Q: The target is a bacterial phosphoserine phosphatase RsbU N-terminal domain-containing protein, with this sequence: MEKTGLCYEYVDLLRDYLESPEELDLYNASLLGKEFIRKGIGPEDIIEMHYKSIRKIFEEICPADEKDAFLKSFRILLEVMMAYGMAYKHYLDSVVPGSGR

The starting minibinder is: SSFKELLEAAEELMKKNIKKLKEVKEKKESPKDHAPVLGNVTAELLKFEYSLFVSEEEGARYYRLKERVEKFAAEFEKNN

Co-folded model of the target and the binder:
């Protein structure tokens, strides 16, 4: 999978959440995290997508409440990272079971 | 000003964590070795977010997220 396509989805999700926060956006963040691991995207690439996107988004939106906008953007990143990590842990558990439990 | 400084601090934190993850990957470590770094990185991102919240009105939202992130990080410590 091309990183570019998933990057656009991540940026769109960030923009959507910042403009109109909904619970569905947090669910979509979780789905995207699972998609990232399925497509072989590394966790460093996820953080880089966020880092490179957030500056442009804030310059474009110019949010009235900058702290709130920042917290919302970080919430999306954390939801994606946690979903990614849980899927990654499930992978590890299936390939390398615990040490004989 | 203060928001600009906040954004810069967050970017530096993210750059540091990107570097950590790349170093693990470059050393050709197994997925098992990669997992503790992922847990640590996620916890550091949350710790930075919590440093931004100073009011009790914001606390309930953060306690639930904090609990989720701490449980997430502990899972990686336990299984690695």
């Amino acid at each position: 999978m091309e990183k570019t396509g998933l990057c656009y989805e991540y940026v769109d999700l960030l923009r959507d959440y910042l403009e109109s926060p909904e619970e569905l956006d947090l669910y979509n963040a979780s789905l995207l995290g699972k998609e990232f691991i399925r497509k072989g995207i590394g966790p460093e690439d996820i953080i880089e997508m966020h880092y490179k996107s957030i500056r442009k988004i804030f310059e474009e939106i110019c949010p009235a409440d900058e702290k709130d906008a920042f917290l919302k953007s970080f919430r999306i990143l954390l939801e994606v990272m946690m979903a990614y990590g849980m899927a990654y842990k499930h992978y590890l558990d299936s390939v390398v079971p615990g040490s004989g439990r | 000003s203060s928001f600009k400084e906040l954004l810069e601090a967050a970017e530096e934190l993210m750059k540091k964590n990107i570097k950590k993850l790349k170093e693990v990957k470059e050393k050709k470590e197994s997925p098992k070795d990669h997992a503790p770094v992922l847990g640590n990185v996620t916890a550091e991102l949350l710790k930075f977010e919590y440093s931004l919240f100073v009011s009790e009105e914001e606390g309930a939202r953060y306690y639930r997220l904090k609990e989720r992130v701490e449980k997430f990080a502990a899972e990686f410590e336990k299984n690695n």

A: All structures and outcomes here come from computation, and none has been measured experimentally.

Q: What happens with the binder mutations E49M and L52V?

A: Glu49 lies against the target's Phe74, while Leu52 touches its Phe70 and Leu71 and makes a backbone hydrogen bond to its Lys67. The candidate comes out far ahead in the prediction and becomes the parent sequence. Met49 adds contact with Leu71, and Val52 with Lys67. Replacing a charge beside this hydrophobic patch probably helps, though the two mutations are not separated.

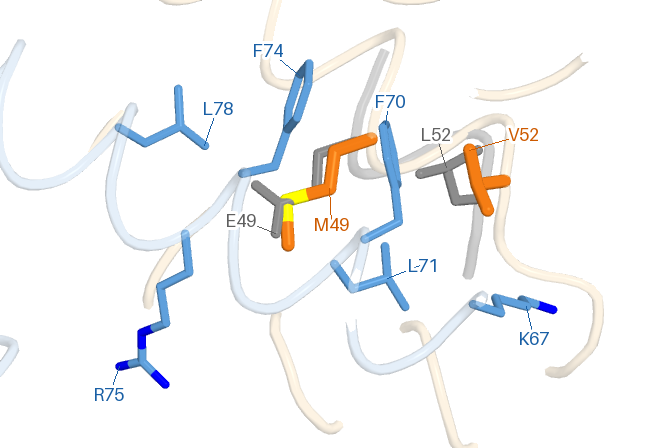
E49M and L52V near the target's Phe70, Leu71 and Phe74, with old side chains gray, new ones orange and target residues blue. In every panel, a dashed line is a polar contact in that particular model; only those that persist from model to model count as bonds in the text.

Q: What about L6I with V52L?

A: The binder's Leu6 and Val52 both rest on the target's Phe70, and Val52 also meets Lys67 and Leu71. The predicted effect is neutral, so the parent sequence stays. Ile6 keeps Phe70, and Leu52 resumes its original contacts. This suggests, without isolating it, that Met49 supplies most of the earlier gain.

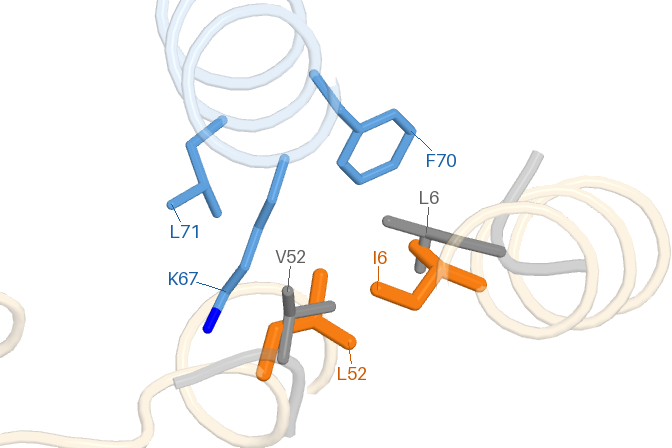
L6I and V52L beside the target's Lys67, Phe70 and Leu71.

Q: How does M14L fare?

A: Met14, in the binder's first helix, sits among the target's Ile47, His50, Tyr51 and Phe74. The candidate is inferior by the score and is set aside. Leu14 retains only Ile47 and Tyr51, perhaps because its shorter, branched side chain cannot reach as far.

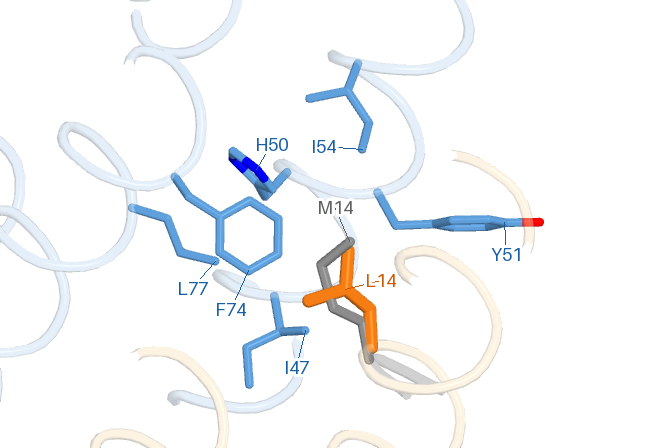
M14L among the target's Ile47, His50, Tyr51 and Phe74.

Q: And R68W, in the third helix?

A: The binder's Arg68 forms a salt bridge with the target's Glu79 and leans on Met82, close to the like-charged Arg75. This mutation is expected to hurt badly and is dropped. Trp68 only grazes Glu79 and Met82, so its rigid ring seems a poor fit here.

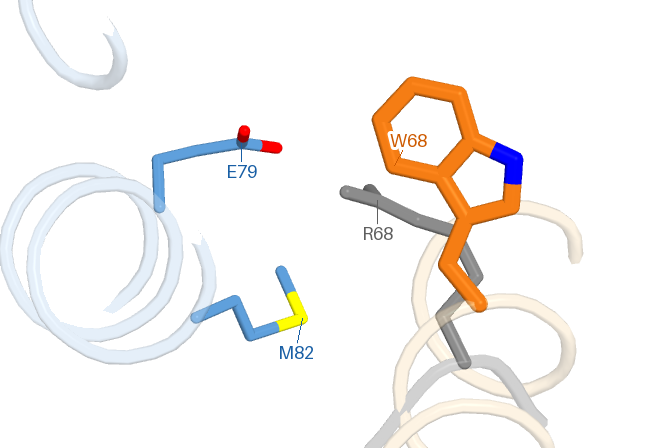
R68W next to the target's Glu79 and Met82.

Q: What does F76M do?

A: Phe76, late in the same helix, covers the target's Gly85 and Lys89. The predicted effect is positive, and Met76 joins the parent sequence. It keeps those partners and adds Met86, while the binder's Glu75 and Lys78 gain backbone hydrogen bonds to the target's Lys89. A flexible side chain may let this end of the helix settle closer.

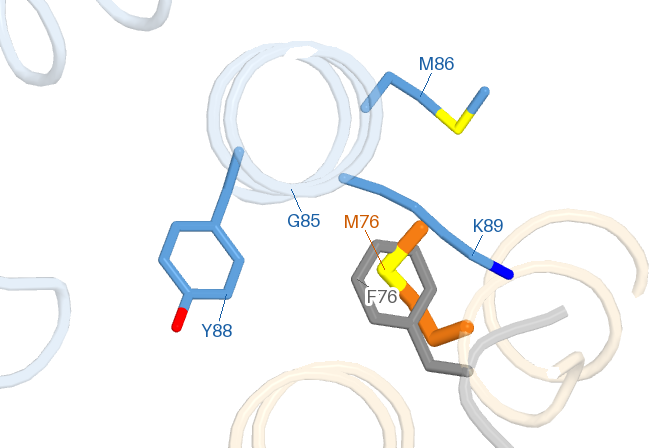
F76M alongside the target's Gly85, Met86 and Lys89.

Q: How about L21F together with L46I?

A: The binder's Leu21 touches the target's Pro43 and Glu44, and its Leu46 touches the target's Leu78. The pair comes out behind in the prediction and is not kept. Phe21 additionally reaches Ile47 and Ile46 holds Leu78, but the binder's Lys22 loses the target's Glu44. The ring might displace its neighbor, or isoleucine might suit the helix less well.

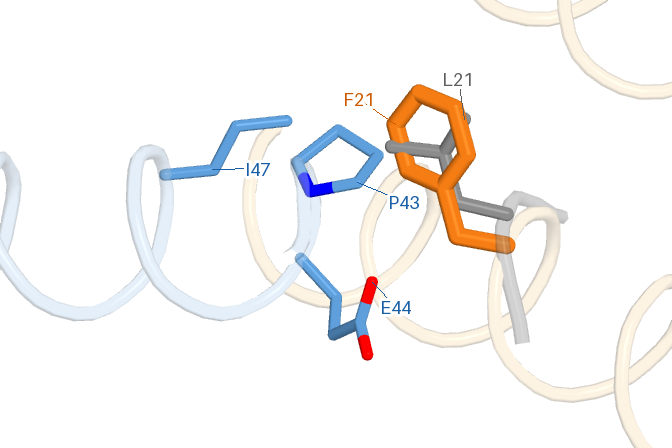
L21F by the target's Pro43, Glu44 and Ile47.

Q: What if the only mutation is L46F?

A: Leu46, in the middle helix, has the target's Leu78 as its partner. The score is essentially unchanged, and leucine remains. Phe46 meets the same residue, so the extra bulk apparently fits without finding anything new to cover.

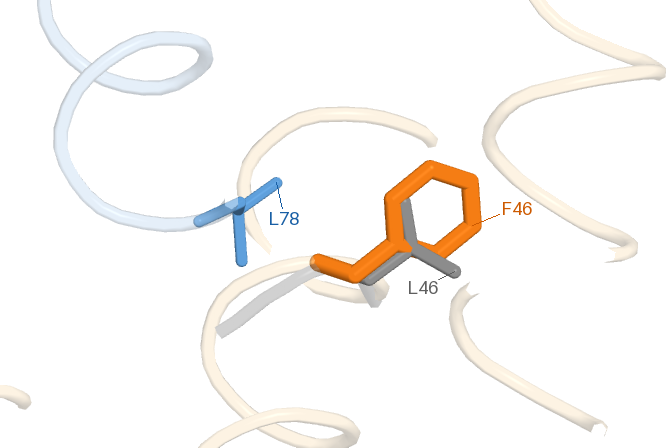
L46F opposite the target's Leu78.

Q: What is the effect of V52G?

A: Val52 nestles against the target's Lys67, Phe70 and Leu71 at the end of the middle helix. The mutation is expected to hurt, so valine stays. Gly52 is left with a faint touch on Leu71. Since valine and leucine both seem acceptable, the site probably needs a side chain to cover the hydrophobic surface, and glycine may also loosen the helix.

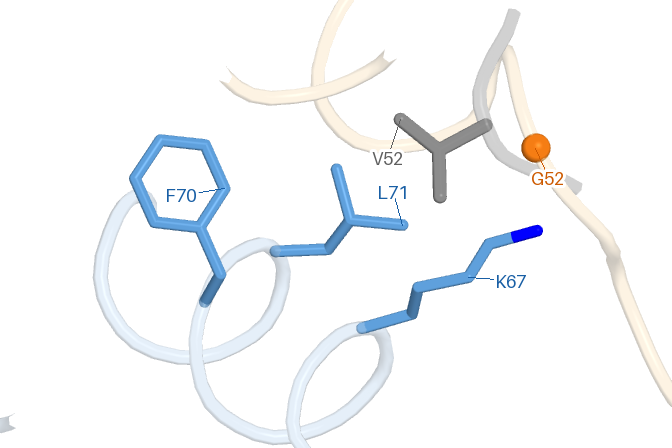
V52G facing the target's Lys67, Phe70 and Leu71.

Q: And F48L with F53A?

A: The binder's Phe48 contacts the target's Phe70 and Phe74, and Phe53, in a loop, contacts the target's Leu71. The candidate comes out about level in the prediction and is not adopted. Leu48 and Ala53 keep those partners, suggesting that neither position strictly needs a ring.

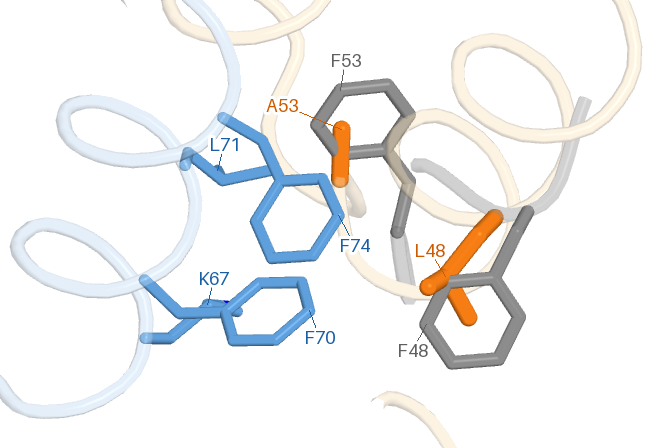
F48L and F53A near the target's Phe70, Leu71 and Phe74.

Q: What about N79M?

A: Asn79, in the binder's tail, has no lasting contact with the target. The mutation is expected to make little difference, and the parent sequence stands. Met79 reaches the target's Lys89 and Leu92, but the binder's Glu75 and Met76 lose the target's Met86, and Glu75 loses its hydrogen bond. The gains and losses may cancel.

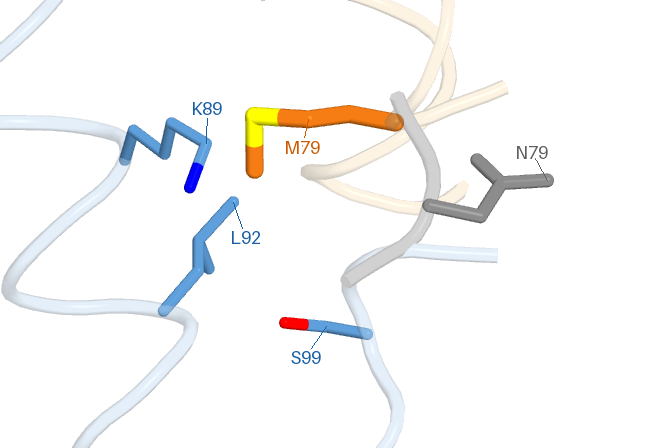
N79M with the target's Lys89 and Leu92.

Q: How do L45A and E58Q fare together?

A: The binder's Leu45 sits on the target's Phe74 and Leu77, and its Glu58 forms a salt bridge with the target's Lys67. The predicted effect is strongly negative, and both mutations are discarded. Ala45 keeps only Phe74, while Gln58 gives up the bridge and just brushes the target's Asp68 and Leu71. A gap in the hydrophobic center, the missing charge pair, or both could be responsible.

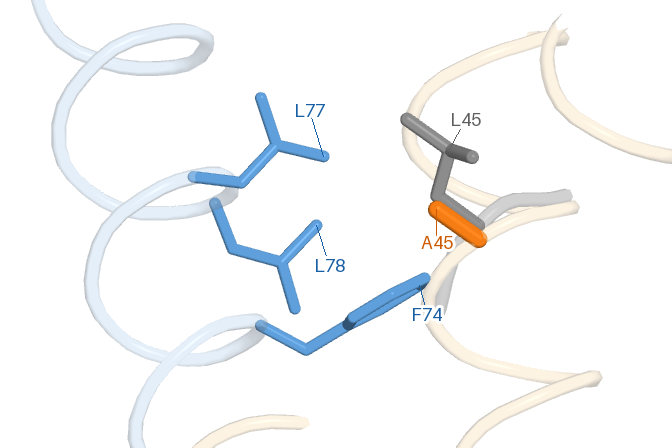
L45A beside the target's Phe74, Leu77 and Leu78.

Q: What does R68L do?

A: Arg68, as before, pairs with the target's Glu79 and touches Met82 near Arg75. The candidate roughly ties with the parent sequence by the score, so arginine stays. Leu68 keeps Met82 and sheds both the salt bridge and the like-charge repulsion, which may offset each other. The tryptophan result therefore probably reflects shape more than the lost bridge.

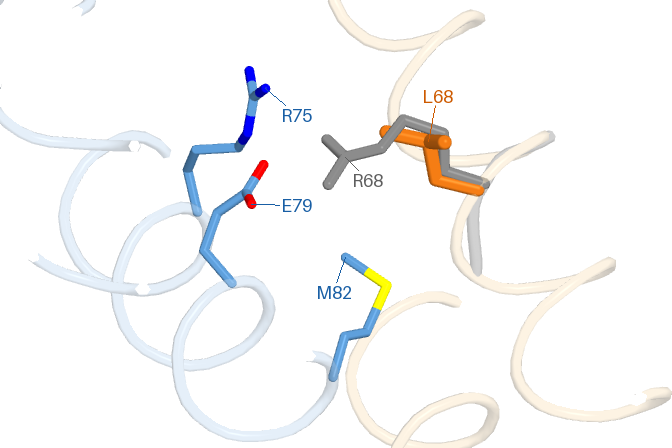
R68L among the target's Arg75, Glu79 and Met82.

Q: And M14F?

A: Met14 spans the target's Ile47, His50, Tyr51 and Phe74. The prediction barely moves, and methionine is retained. Phe14 keeps all these contacts and adds Leu77, but the binder's Lys15 and Ile18 lose the target's Tyr51. The pocket seems to accept a ring at some cost to its neighbors.

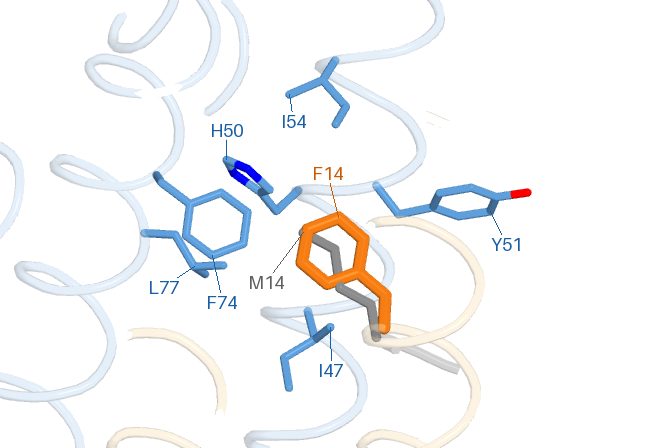
M14F surrounded by the target's Ile47, His50, Tyr51, Phe74 and Leu77.

Q: What happens with S1M and M49K?

A: The binder's Ser1 has no stable partner on the target, while Met49 lies across the target's Leu71 and Phe74. By the score this candidate is inferior, and it is not carried forward. Met1 makes a backbone hydrogen bond to the target's Lys67, and Lys49 touches Phe74 but swaps its packing against Leu71 for a hydrogen bond to that residue's backbone. As with the original glutamate, a charge here is a plausible liability, though S1M could contribute.

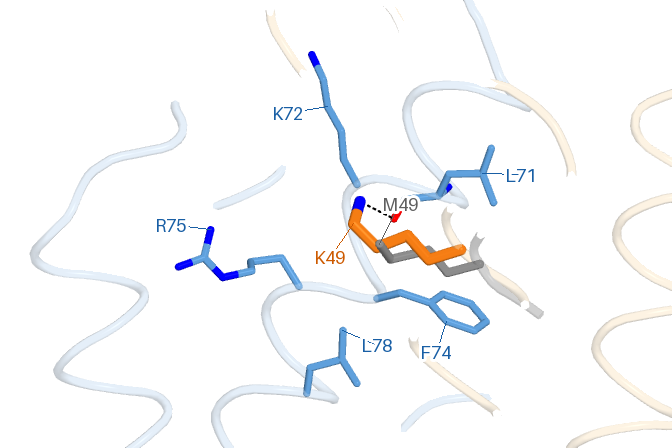
M49K near the target's Leu71, Phe74 and Arg75.

Q: How about E11K with V69Y?

A: The binder's Glu11 touches the target's Tyr51 and forms a salt bridge with Arg55, and its Val69 touches the target's Met82. The candidate falls far behind in the prediction and is dropped. Lys11 keeps Tyr51 but loses the bridge, and Tyr69 still meets only Met82. A positive charge near Arg55 is a likely cause, although the bulky tyrosine cannot be excluded.

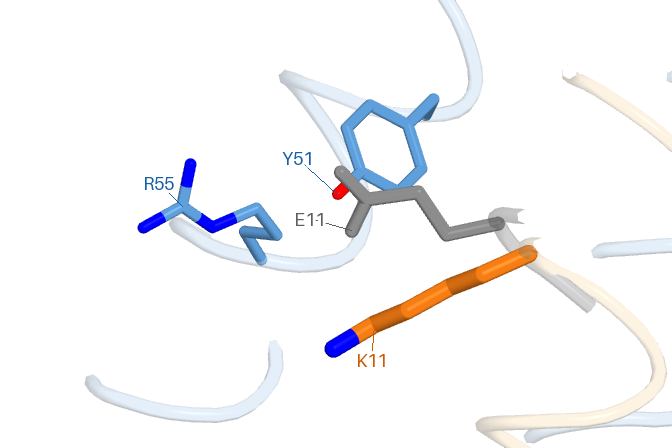
E11K by the target's Tyr51 and Arg55.

Q: What about I18Q and F72W?

A: The binder's Ile18 fits among the target's Glu44, Ile47, Glu48 and Tyr51, and its Phe72 lies over the target's Met82, Gly85 and Met86. Together the mutations are expected to hurt, so neither is kept. Gln18 loses Ile47 but hydrogen-bonds to Glu48, Tyr51 and the Glu44 backbone, while Trp72 adds Met81 and a hydrogen bond to the Met82 backbone. These bonds may not repay the cost of shedding water from polar groups, but the contacts do not settle which mutation matters.

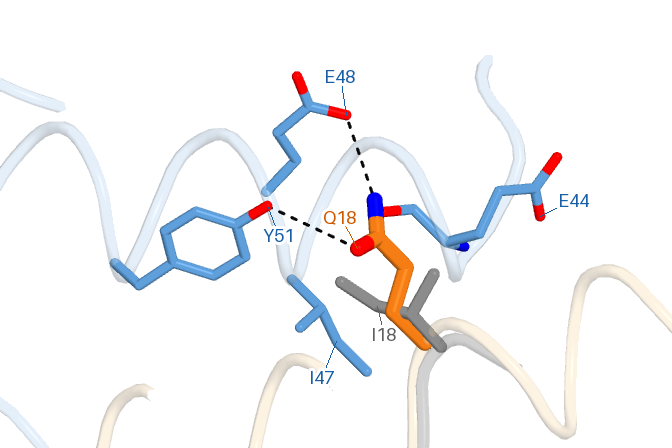
I18Q amid the target's Glu44, Ile47, Glu48 and Tyr51.

Q: What if M14L is combined with F53A?

A: Met14 occupies the pocket lined by the target's Ile47, His50, Tyr51 and Phe74, and Phe53 touches the target's Leu71. The predicted effect is negligible, leaving the parent sequence in place. Leu14 again loses His50 and Phe74, and Ala53 keeps Leu71. The contacts do not explain why this differs from M14L alone, so the penalty for leucine is uncertain.

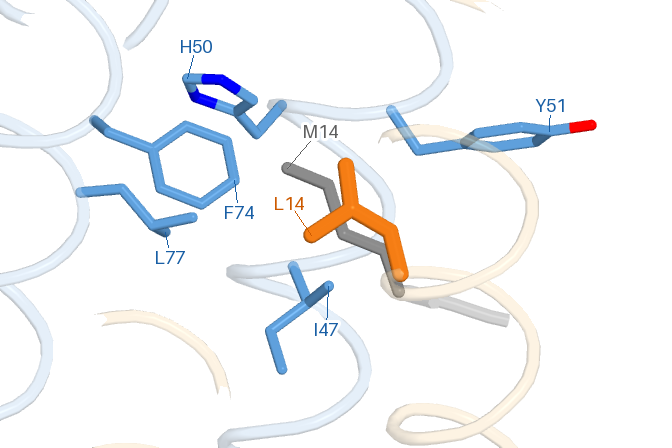
M14L with the target's Ile47, His50, Tyr51 and Phe74.

Q: And V54D with L65S?

A: The binder's Val54, in a loop, only skims the target's Lys67, while its Leu65 presses against the target's Arg75 and Leu78. The candidate is markedly inferior by the score and is set aside. Neither Asp54 nor Ser65 holds a lasting contact with the target. Uncovering Leu78 may be the main cost, though the new charge could also disturb the loop.

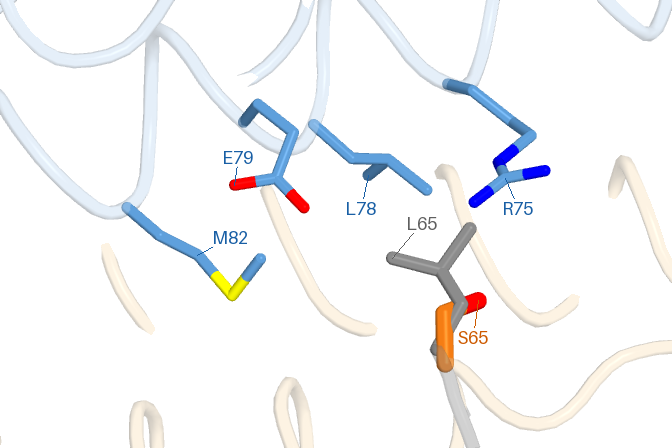
L65S opposite the target's Arg75, Leu78 and Met82.

Q: Which design is best overall?

A: The one carrying E49M, L52V and F76M, which comes out far ahead of the start in the prediction and has a confidently modelled interface: SSFKELLEAAEELMKKNIKKLKEVKEKKESPKDHAPVLGNVTAELLKFMYSVFVSEEEGARYYRLKERVEKFAAEMEKNN

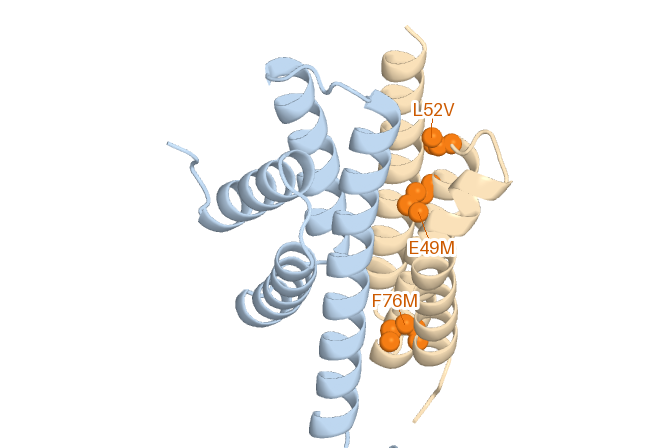
The final complex, with the target pale blue, the binder pale orange and the side chains that differ from the start as orange spheres.

Q: What does this target want from a binder?

A: The predictions favor hydrophobic cover over the target's Phe70, Leu71, Phe74, Leu77 and Leu78. The binder provides it with methionine at 49, valine or leucine at 52, phenylalanine or leucine at 48, and leucines at 45 and 65. The pocket by the target's Ile47 and Tyr51 takes methionine or phenylalanine at binder position 14, with Ile18 alongside. Over the target's Gly85 and Met86, the favored design has Phe72 and a flexible methionine at 76.

At the edges, the predictions support keeping the binder's Glu11 and Glu58 opposite the target's Arg55 and Lys67, though neither is varied alone. Binder position 68 accepts arginine or leucine.

The clearest things to avoid are tryptophan at 68 and glycine at 52. Evidence from paired mutations also argues against a charge at 49, a positive charge at 11, and small side chains at 45 or 65. Extra contacts or hydrogen bonds do not by themselves mean stronger predicted binding.